Reshaping an antibody interface on an archaeal cofactor biosynthesis protein

A tyrosine sits on a helix of the target, with glutamates and a methionine for neighbours. Nearby lie another helical stretch rich in acidic side chains and a loop bearing a tryptophan. The target is a dinitrogenase iron-molybdenum cofactor biosynthesis domain-containing protein from a Desulfurococcaceae archaeon, and the binder is an antibody Fv. All structures and binding outcomes here are model predictions, so experiments might show something different.

Target sequence: MSIAVLTCKGSIVTSYDEAEELVVYDMDSRTVKLLLKKPSSIEVLEDLFEDQGYDFWVFITTSISEYMREVIEYMGVKVQIVRSGSLREVLEELFVL

Starting design: VH: QVQLQQSGGGLVQPGGSMKIFCAASGFTKRLHRQDWVRQSPEKGLEWVAEIRDLPFGGETYYAESVKGRFTITRDDSKSRMSLQMNSLRAEDTGIYYCSGRRFRSFYWGQGTTVTVSS VL: DIQLTQTPLSLPVSLGDQASISCRSSQSLGPRILRLFLHWYLQKPGQSPKLLIYKASNRASGVPDRFSGSGSGTDFTLKISSVEAEDLGVYFCSQDWRGMTFGGGTKLEIK

Computed backbone of the complex, before any changes:
């Protein structure tokens, strides 16, 4: 089960800093699995990833600091930068629906 | 129960070749990173090579002392990592450990001995 | 390349003593938080290294709470509040941000 995480505010994919929520998207079934509040710290983020038990593949955002990118990629999740857009538009562009 | 099971190893002459293996048993989730680490009395624990998972294109990295002689590969269909060692030298002698990582979970194999001696 | 220097190289103790092991990194790093990549292991003869502490201060599963890790920047410390016989062996610090680096080890032994 390959999972994408997208940083969102409302239904819009945003930068990491602007985001209020993380959308957990199953790339195999093409469904949103979870909508999570953005964690307050890196340790909480890693706990969320481990506790969900998914194979997190990619972390999708419109921008993120180099420090946070390195931390997320150290966890084994590839950071991918995209243009801002609605969640649907971003998913359609990335995953060829 | 999850574990890394190593196989291969043994005695080889200088200039020879050997392949060692690390099989992931009982894993239901992907290891994001896997490494080879060797140990000798002279150098202690010494990192040898790293291979990353598919999201990073399966990139490989090598310690300077083994570049061009060693090749790390990963076969996800068999849940197996291997290290091909060519042009072996006496200084490559040691106990070789595989290791794997997933978030807060760290895994180590049991070790296999590689002896390079005439 | 990151180099890790452990002190002391040998630490003789009596059972029940406190023990303290230091690990110093050659770099205070470019993501600025080496503690996220610094780990401690115990190795007993004939065994693979076993994780004790990850990310400088978090105990691995099954590790007794007499073990604690601390530190930031380039200076890290492993402490054992009351040494037991099963704690004897060689302790290594390690970083795994870029490649892996290990300290030279600290042998904890009975005096």
């Amino acid at each position: 089960m390959s999972i994408a995480v997208l940083t969102c505010k409302g239904s819009i994919v945003t930068s990491y800093d602007e985001a209020e929520e993380l959308v957990v998207y199953d790339m195999d079934s093409r469904t949103v699995k979870l909508l999570l509040k953005k964690p307050s710290s890196i340790e909480v983020l890693e706990d969320l990833f481990e506790d969900q038990g998914y194979d997190f593949w990619v972390f999708i955002t419109t921008s993120i600091s180099e420090y946070m990118r390195e931390v997320i990629e150290y966890m084994g999740v590839k950071v991918q930068i995209v243009r801002s857009g609605s969640l649907r538009e971003v998913l359609e562009e990335l995953f060829v629906l | 129960q999850v574990q890394l099971q190593q196989s291969g190893g043994g005695l080889v002459q200088p200039g020879g070749s050997m392949k060692i293996f690390c099989a992931a048993s009982g894993f239901t989730k992907r290891l994001h990173r896997q490494d080879w680490v060797r140990q000798s009395p002279e150098k202690g624990l010494e990192w040898v090579a790293e291979i990353r998972d598919l999201p990073f294109g399966g990139e490989t990295y090598y310690a300077e002392s083994v570049k061009g002689r060693f090749t790390i590969t990963r076969d996800d269909s068999k849940s197996r990592m291997s290290l091909q060692m060519n042009s072996l030298r006496a200084e490559d002698t040691g106990i070789y450990y595989c290791s794997g990582r997933r978030f807060r979970s760290f895994y180590w194999g049991q070790g296999t001995t590689v002896t390079v001696s005439s | 390349d990151i180099q890790l220097t452990q002190t002391p190289l040998s630490l003789p103790v009596s059972l029940g003593d406190q023990a303290s092991i230091s690990c110093r990194s050659s770099q205070s790093l470019g993501p600025r938080i080496l503690r996220l990549f610094l780990h401690w292991y115990l190795q007993k003869p004939g065994q693979s290294p076993k994780l004790l502490i990850y990310k400088a201060s978090n105990r691995a599963s099954g590790v007794p709470d007499r073990f604690s890790g601390s530190g930031s920047g380039t200076d890290f410390t492993l402490k054992i509040s009351s040494v037991e016989a099963e704690d004897l062996g060689v302790y290594f610090c390690s970083q795994d941000w870029r490649g892996m680096t290990f300290g030279g080890g600290t042998k904890l032994e009975i005096k």

Residues are numbered sequentially along each chain, without an antibody numbering scheme. In the starting model, the target's tyrosine, Y74, meets heavy-chain R101 and light-chain F37 and D96. The heavy-chain CDR-H3 loop also faces target E46, D47, E50 and D51, while CDR-H2 covers target W57 and the stretch around G76. This design is the running best until a candidate improves on it.

Heavy-chain K29H with R30H: a worse binder, by prediction. In CDR-H1, K29 rests against target G53, while R30 lies along target D55 and W57 and makes a backbone hydrogen bond to D55. Histidine is shorter and mostly uncharged, which may suit this acidic surface less well, but the candidate cannot be placed reliably enough to check.

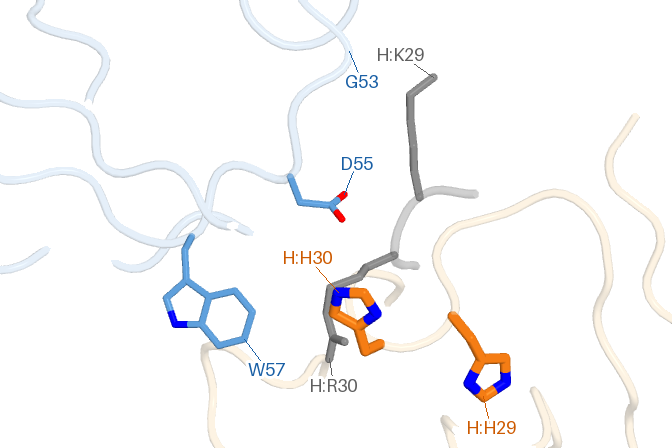
Heavy-chain K29H and R30H are laid onto the earlier pose, with old side chains in gray, new ones in orange and target G53, D55 and W57 in blue. Dashes in these pictures mark polar contacts in a single prediction; the text counts only contacts that most of the models share.

After heavy-chain P55E, the binder is predicted to hold the target more loosely than the running best does. This CDR-H2 proline leans on target W57, and the glutamate's position is uncertain. A flexible, charged side chain is probably a poor substitute for a ring that both stiffens the loop and offers tryptophan a nonpolar face.

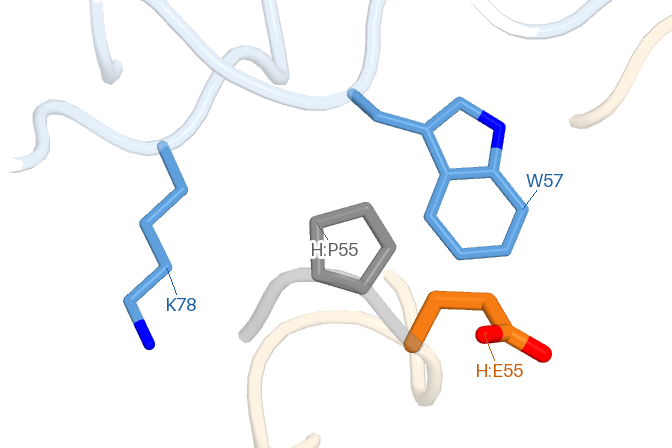
Heavy-chain P55E is shown with target W57 and K78.

With heavy-chain R30Q and P55D in place, the model suggests that the binder plausibly binds worse. Both original residues touch target W57, and R30 also meets target D55. No dependable pose emerges, though removing a positive charge and adding a negative one could be unfavorable near an aspartate.

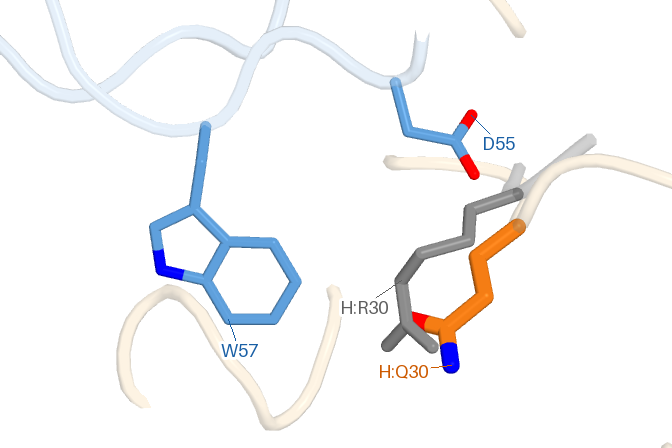
Heavy-chain R30Q is overlaid on the earlier pose beside target D55 and W57.

The modelled complex bearing heavy-chain H32Y and light-chain D96Y is likely looser than with the running best. H32 ordinarily sits against target G76, and D96, in CDR-L3, hydrogen-bonds to target Y74. The larger rings may crowd these spots, but the new arrangement is unresolved and neither replacement can be singled out.

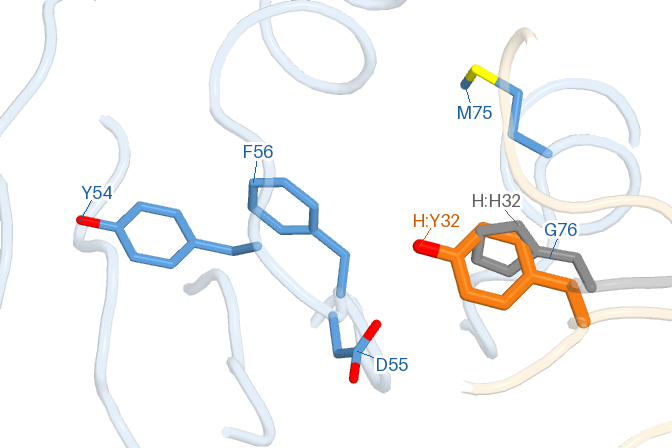
Heavy-chain H32Y appears among target Y54, D55, F56, M75 and G76.

Heavy-chain K29T with F56V: a far worse predicted binder. K29 borders target G53, while the CDR-H2 phenylalanine spreads across target E73, G76, V77 and K78. The short, branched replacements presumably reach less of that surface, although the model offers no trustworthy placement for them.

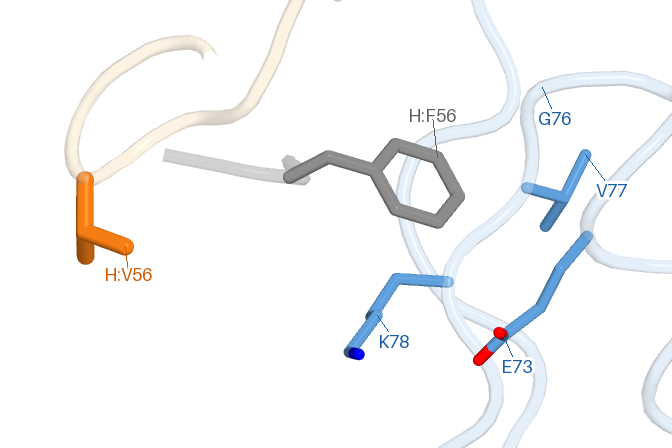
Heavy-chain F56V is set onto the earlier pose with target E73, G76, V77 and K78.

After heavy-chain R101E, the binder is expected to hold on far more loosely than the running best does. This CDR-H3 arginine lies against target Y74 and hydrogen-bonds to it. The new contacts are unknown, but glutamate has less reach and brings negative charge toward an already acidic site, and either could contribute.

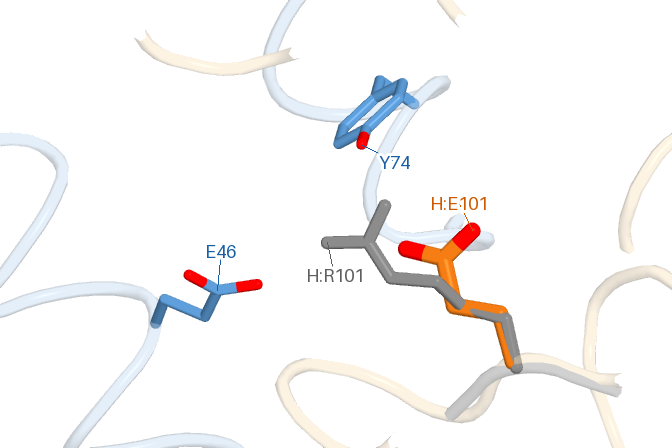
Heavy-chain R101E is superimposed on the earlier pose near target E46 and Y74.

With heavy-chain R101T and R102W, the modelled binder plausibly binds far worse. Besides changing the partner of target Y74, this removes the arginine that forms a salt bridge with target D55 and a hydrogen bond to the backbone of target Y54. The candidate has no reliable pose, so the loss of these polar contacts is only a possible cause.

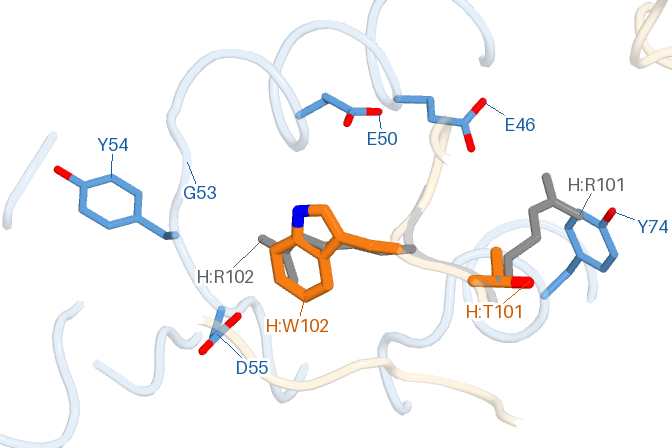
Heavy-chain R101T and R102W are laid onto the earlier pose among target E46, E50, Y54, D55 and Y74.

The complex bearing light-chain W97R is predicted to be tighter than with the running best. The CDR-L3 tryptophan simply rests against target E70, whereas arginine forms a salt bridge with it, probably a better match for a carboxylate. Elsewhere, heavy-chain R101 gains a hydrogen bond to the backbone of target Y74, and light-chain I33 reaches target E66 and E70. Heavy-chain R30 loses its hydrogen bond to target D55, and R102 its links to target Y54 and D55, so a design can improve while giving up contacts. W97R is carried forward.

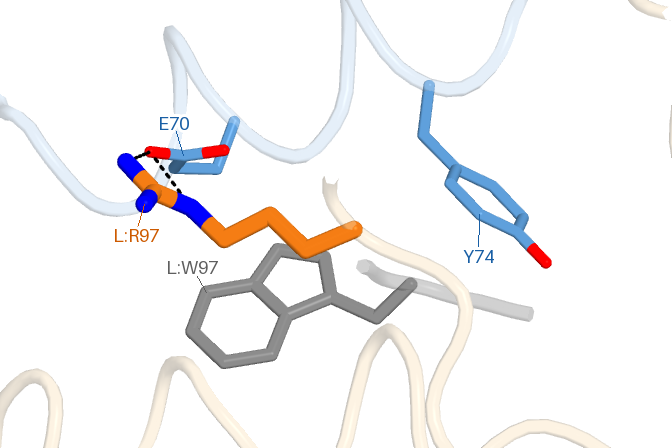
Light-chain W97R is shown with target E70 and Y74.

Heavy-chain R30F with light-chain L36P: a far worse binder in the model. Phenylalanine makes fuller contact with target D55, which R30 by now only grazes. In CDR-L1, however, L36 covers target Y67, E70 and V71, and proline merely brushes Y67. Lost coverage of the helix and a more constrained loop are reasonable suspects, though the replacements are not tested separately.

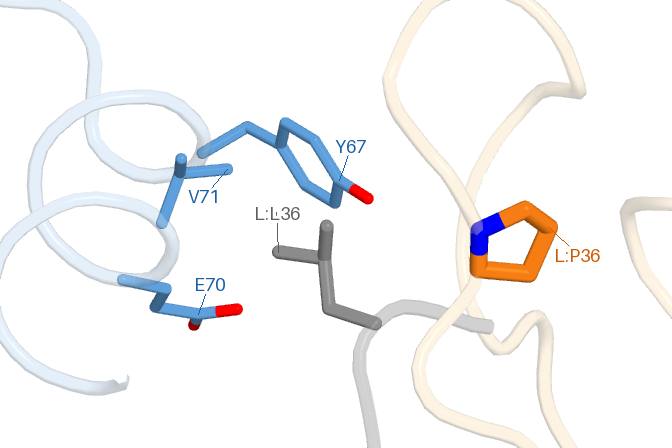
Light-chain L36P appears beside target Y67, E70 and V71.

After heavy-chain F56L and light-chain D96L, the computed hold on the target is far looser than that of the running best. The heavy-chain leucine keeps target E73, G76 and V77 but misses K78. The light-chain leucine still touches target Y74 but cannot hydrogen-bond to it. New salt bridges from heavy-chain R101 to target E46 and from R102 to target D55 apparently do not compensate.

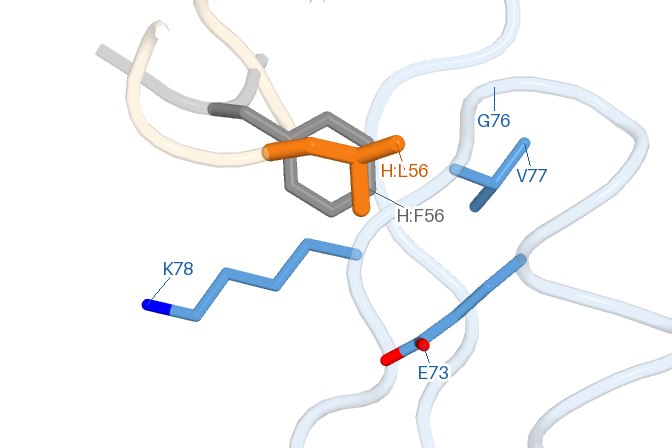
Heavy-chain F56L is drawn with target E73, G76, V77 and K78.

With heavy-chain R101E and F103M in place, predicted binding is plausibly far worse. Glutamate hardly reaches target Y74 and loses the hydrogen bonds to its side chain and backbone. Methionine retains the phenylalanine's contacts with target F49, E50 and M75 and adds E46, while the whole pose shifts. The earlier result for R101E alone makes it the likelier cause.

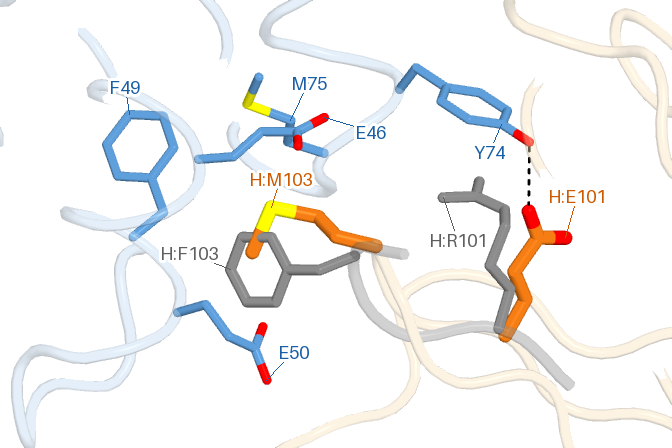
Heavy-chain R101E and F103M are shown among target E46, F49, E50, Y74 and M75.

The modelled complex bearing heavy-chain G58Y and F103A is likely tighter than with the running best. Position 58, in CDR-H2, has no lasting target contact before or after. Alanine stays against target E50 and M75 but gives up F49, and light-chain I33 leaves target E66. These contacts do not explain the gain, and neither replacement can take sole credit. Both join W97R in the running best.

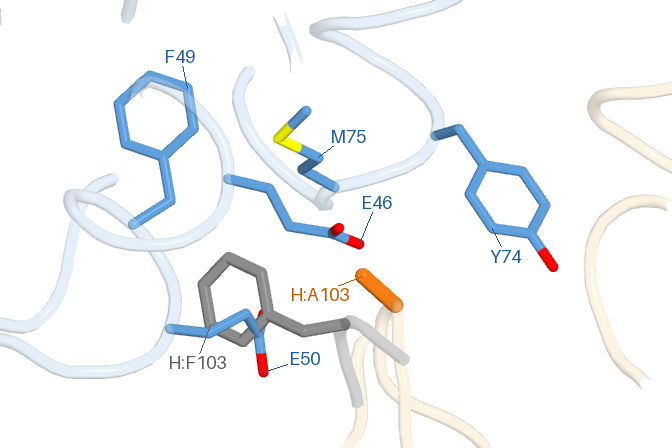
Heavy-chain F103A appears with target E46, F49, E50, Y74 and M75.

Heavy-chain F56Y with R104T: a worse binder, as computed. Tyrosine adds only a hydroxyl, yet it keeps just K78 of the target patch that phenylalanine covers. Threonine loses the arginine's salt bridges to target E46 and D47 and finds no steady partner. Either loss could account for the result.

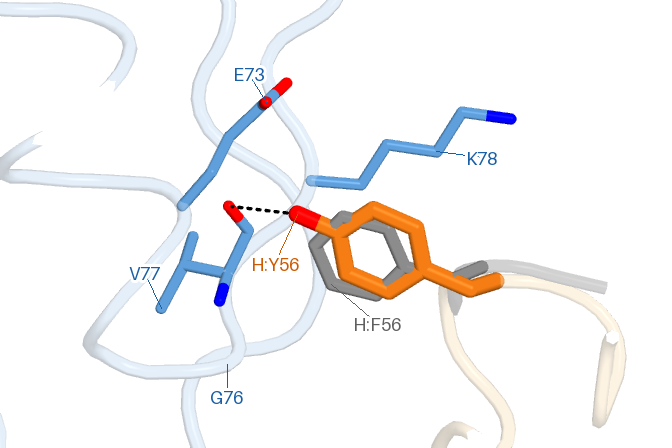
Heavy-chain F56Y is shown beside target E73, G76, V77 and K78.

After heavy-chain R33F and light-chain I33L, the binder is predicted to hold on more tightly than the running best does. The CDR-H1 arginine has no stable target contact, and phenylalanine only skims target E73 and Y74. In CDR-L1, leucine rests on target Y67 as isoleucine does. Heavy-chain A103 gains contact with target E66's counterpart on the other acidic helix, E46, while some interactions disappear, including a salt bridge from light-chain R97 to target E66. The contacts give no clear reason for the improvement. Both replacements are carried forward.

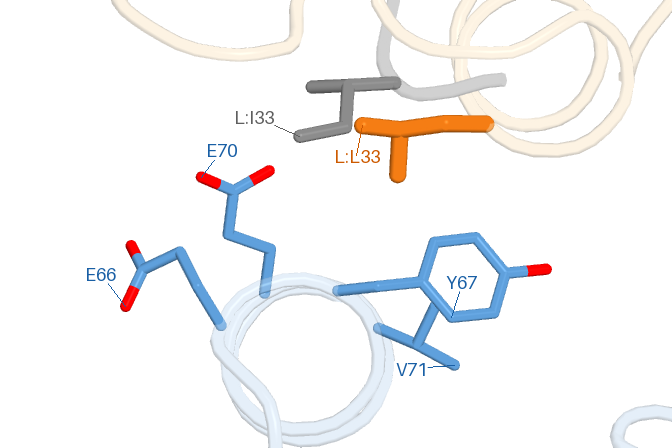
Light-chain I33L is drawn with target E66, Y67, E70 and V71.

With heavy-chain F56W and light-chain R32L, the binder plausibly binds worse, according to the model. Tryptophan keeps target E73, G76 and K78 and adds a hydrogen bond to the G76 backbone, but loses V77. Light-chain position 32 only grazes target Y67 in either form. The larger ring may fit less neatly, though the lost positive charge could also matter.

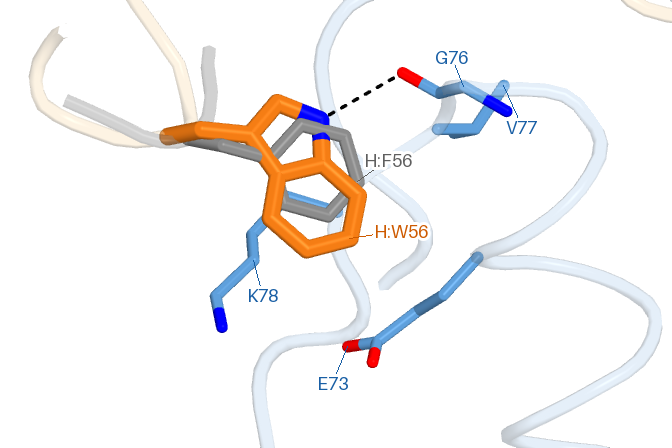
Heavy-chain F56W appears alongside target E73, G76, V77 and K78.

The complex bearing heavy-chain F56S is expected to be looser than with the running best. Serine keeps no steady contact with the target patch of E73, G76, V77 and K78. Heavy-chain R30 and H32 gain hydrogen bonds to the target backbone, but these seem not to make up for the ring's broad contact.

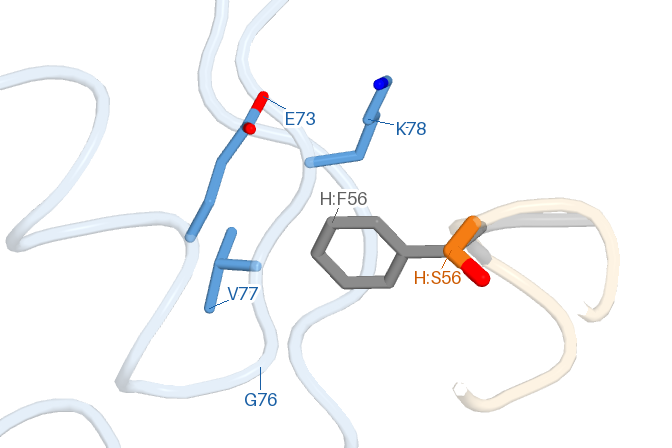
Heavy-chain F56S is shown with target E73, G76, V77 and K78.

Heavy-chain F56R: a far worse binder, by prediction. Arginine hydrogen-bonds to the backbone of target E73 and G76 and still touches G76, but abandons V77 and K78. This patch seems to prefer a flat nonpolar partner, and target K78 may repel the new charge. An acidic target need not favor arginine everywhere.

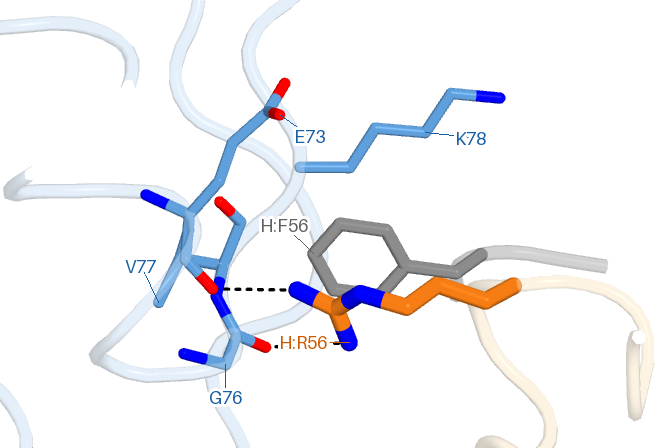
Heavy-chain F56R is drawn beside target E73, G76, V77 and K78.

After heavy-chain R101S, the modelled binder holds on far more loosely than the running best does. Serine loses both the close contact with target Y74 and the hydrogen bond to its backbone. Because serine is neutral, repulsion cannot explain every loss at this position. Arginine's reach, hydrogen bonding and positive charge probably have value of their own.

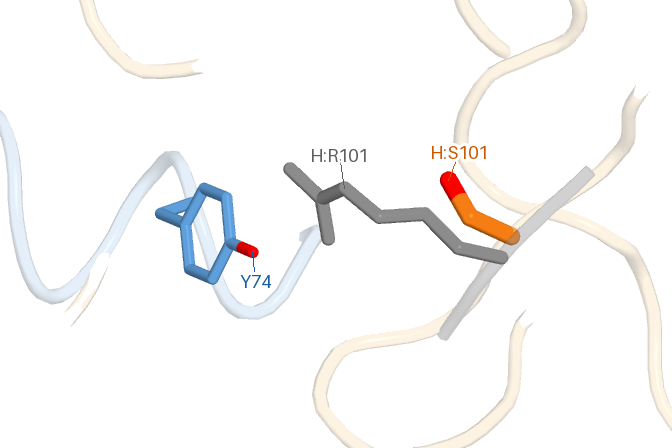
Heavy-chain R101S is shown with target Y74.

The overall best design combines heavy-chain R33F, G58Y and F103A with light-chain I33L and W97R. It is predicted to bind far better than the starting design, and its interface is modelled with confidence.

Final design: VH: QVQLQQSGGGLVQPGGSMKIFCAASGFTKRLHFQDWVRQSPEKGLEWVAEIRDLPFGYETYYAESVKGRFTITRDDSKSRMSLQMNSLRAEDTGIYYCSGRRARSFYWGQGTTVTVSS VL: DIQLTQTPLSLPVSLGDQASISCRSSQSLGPRLLRLFLHWYLQKPGQSPKLLIYKASNRASGVPDRFSGSGSGTDFTLKISSVEAEDLGVYFCSQDRRGMTFGGGTKLEIK

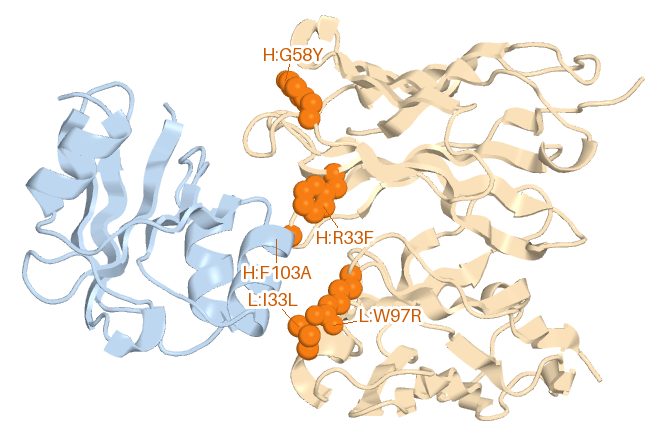
The final complex shows the target in pale blue and the binder in pale orange, with side chains that differ from the start as orange spheres.

The predictions favor a binder that surrounds target Y74, with heavy-chain R101 reaching its backbone, light-chain D96 and H39 hydrogen-bonding to it, and light-chain F37 alongside. They also favor phenylalanine at heavy-chain position 56, spanning target E73, G76, V77 and K78. Positive side chains suit places where they meet carboxylates: light-chain R97 at target E70 is the directly tested case, and the final model also pairs heavy-chain R104 with target E46, D47 and D51. Nonpolar heavy-chain L54 and P55 cover target W57, and light-chain L33 covers target Y67. Heavy-chain position 103 can be as small as alanine, at least alongside G58Y.

The predictions disfavor shortening heavy-chain R101 or reversing its charge, exchanging heavy-chain F56 for a small polar or positively charged residue, and putting an acid at heavy-chain position 55. With less certainty, since the evidence comes from paired replacements, they also favor keeping light-chain L36 and D96 and the positive side chains at heavy-chain positions 29, 30, 102 and 104.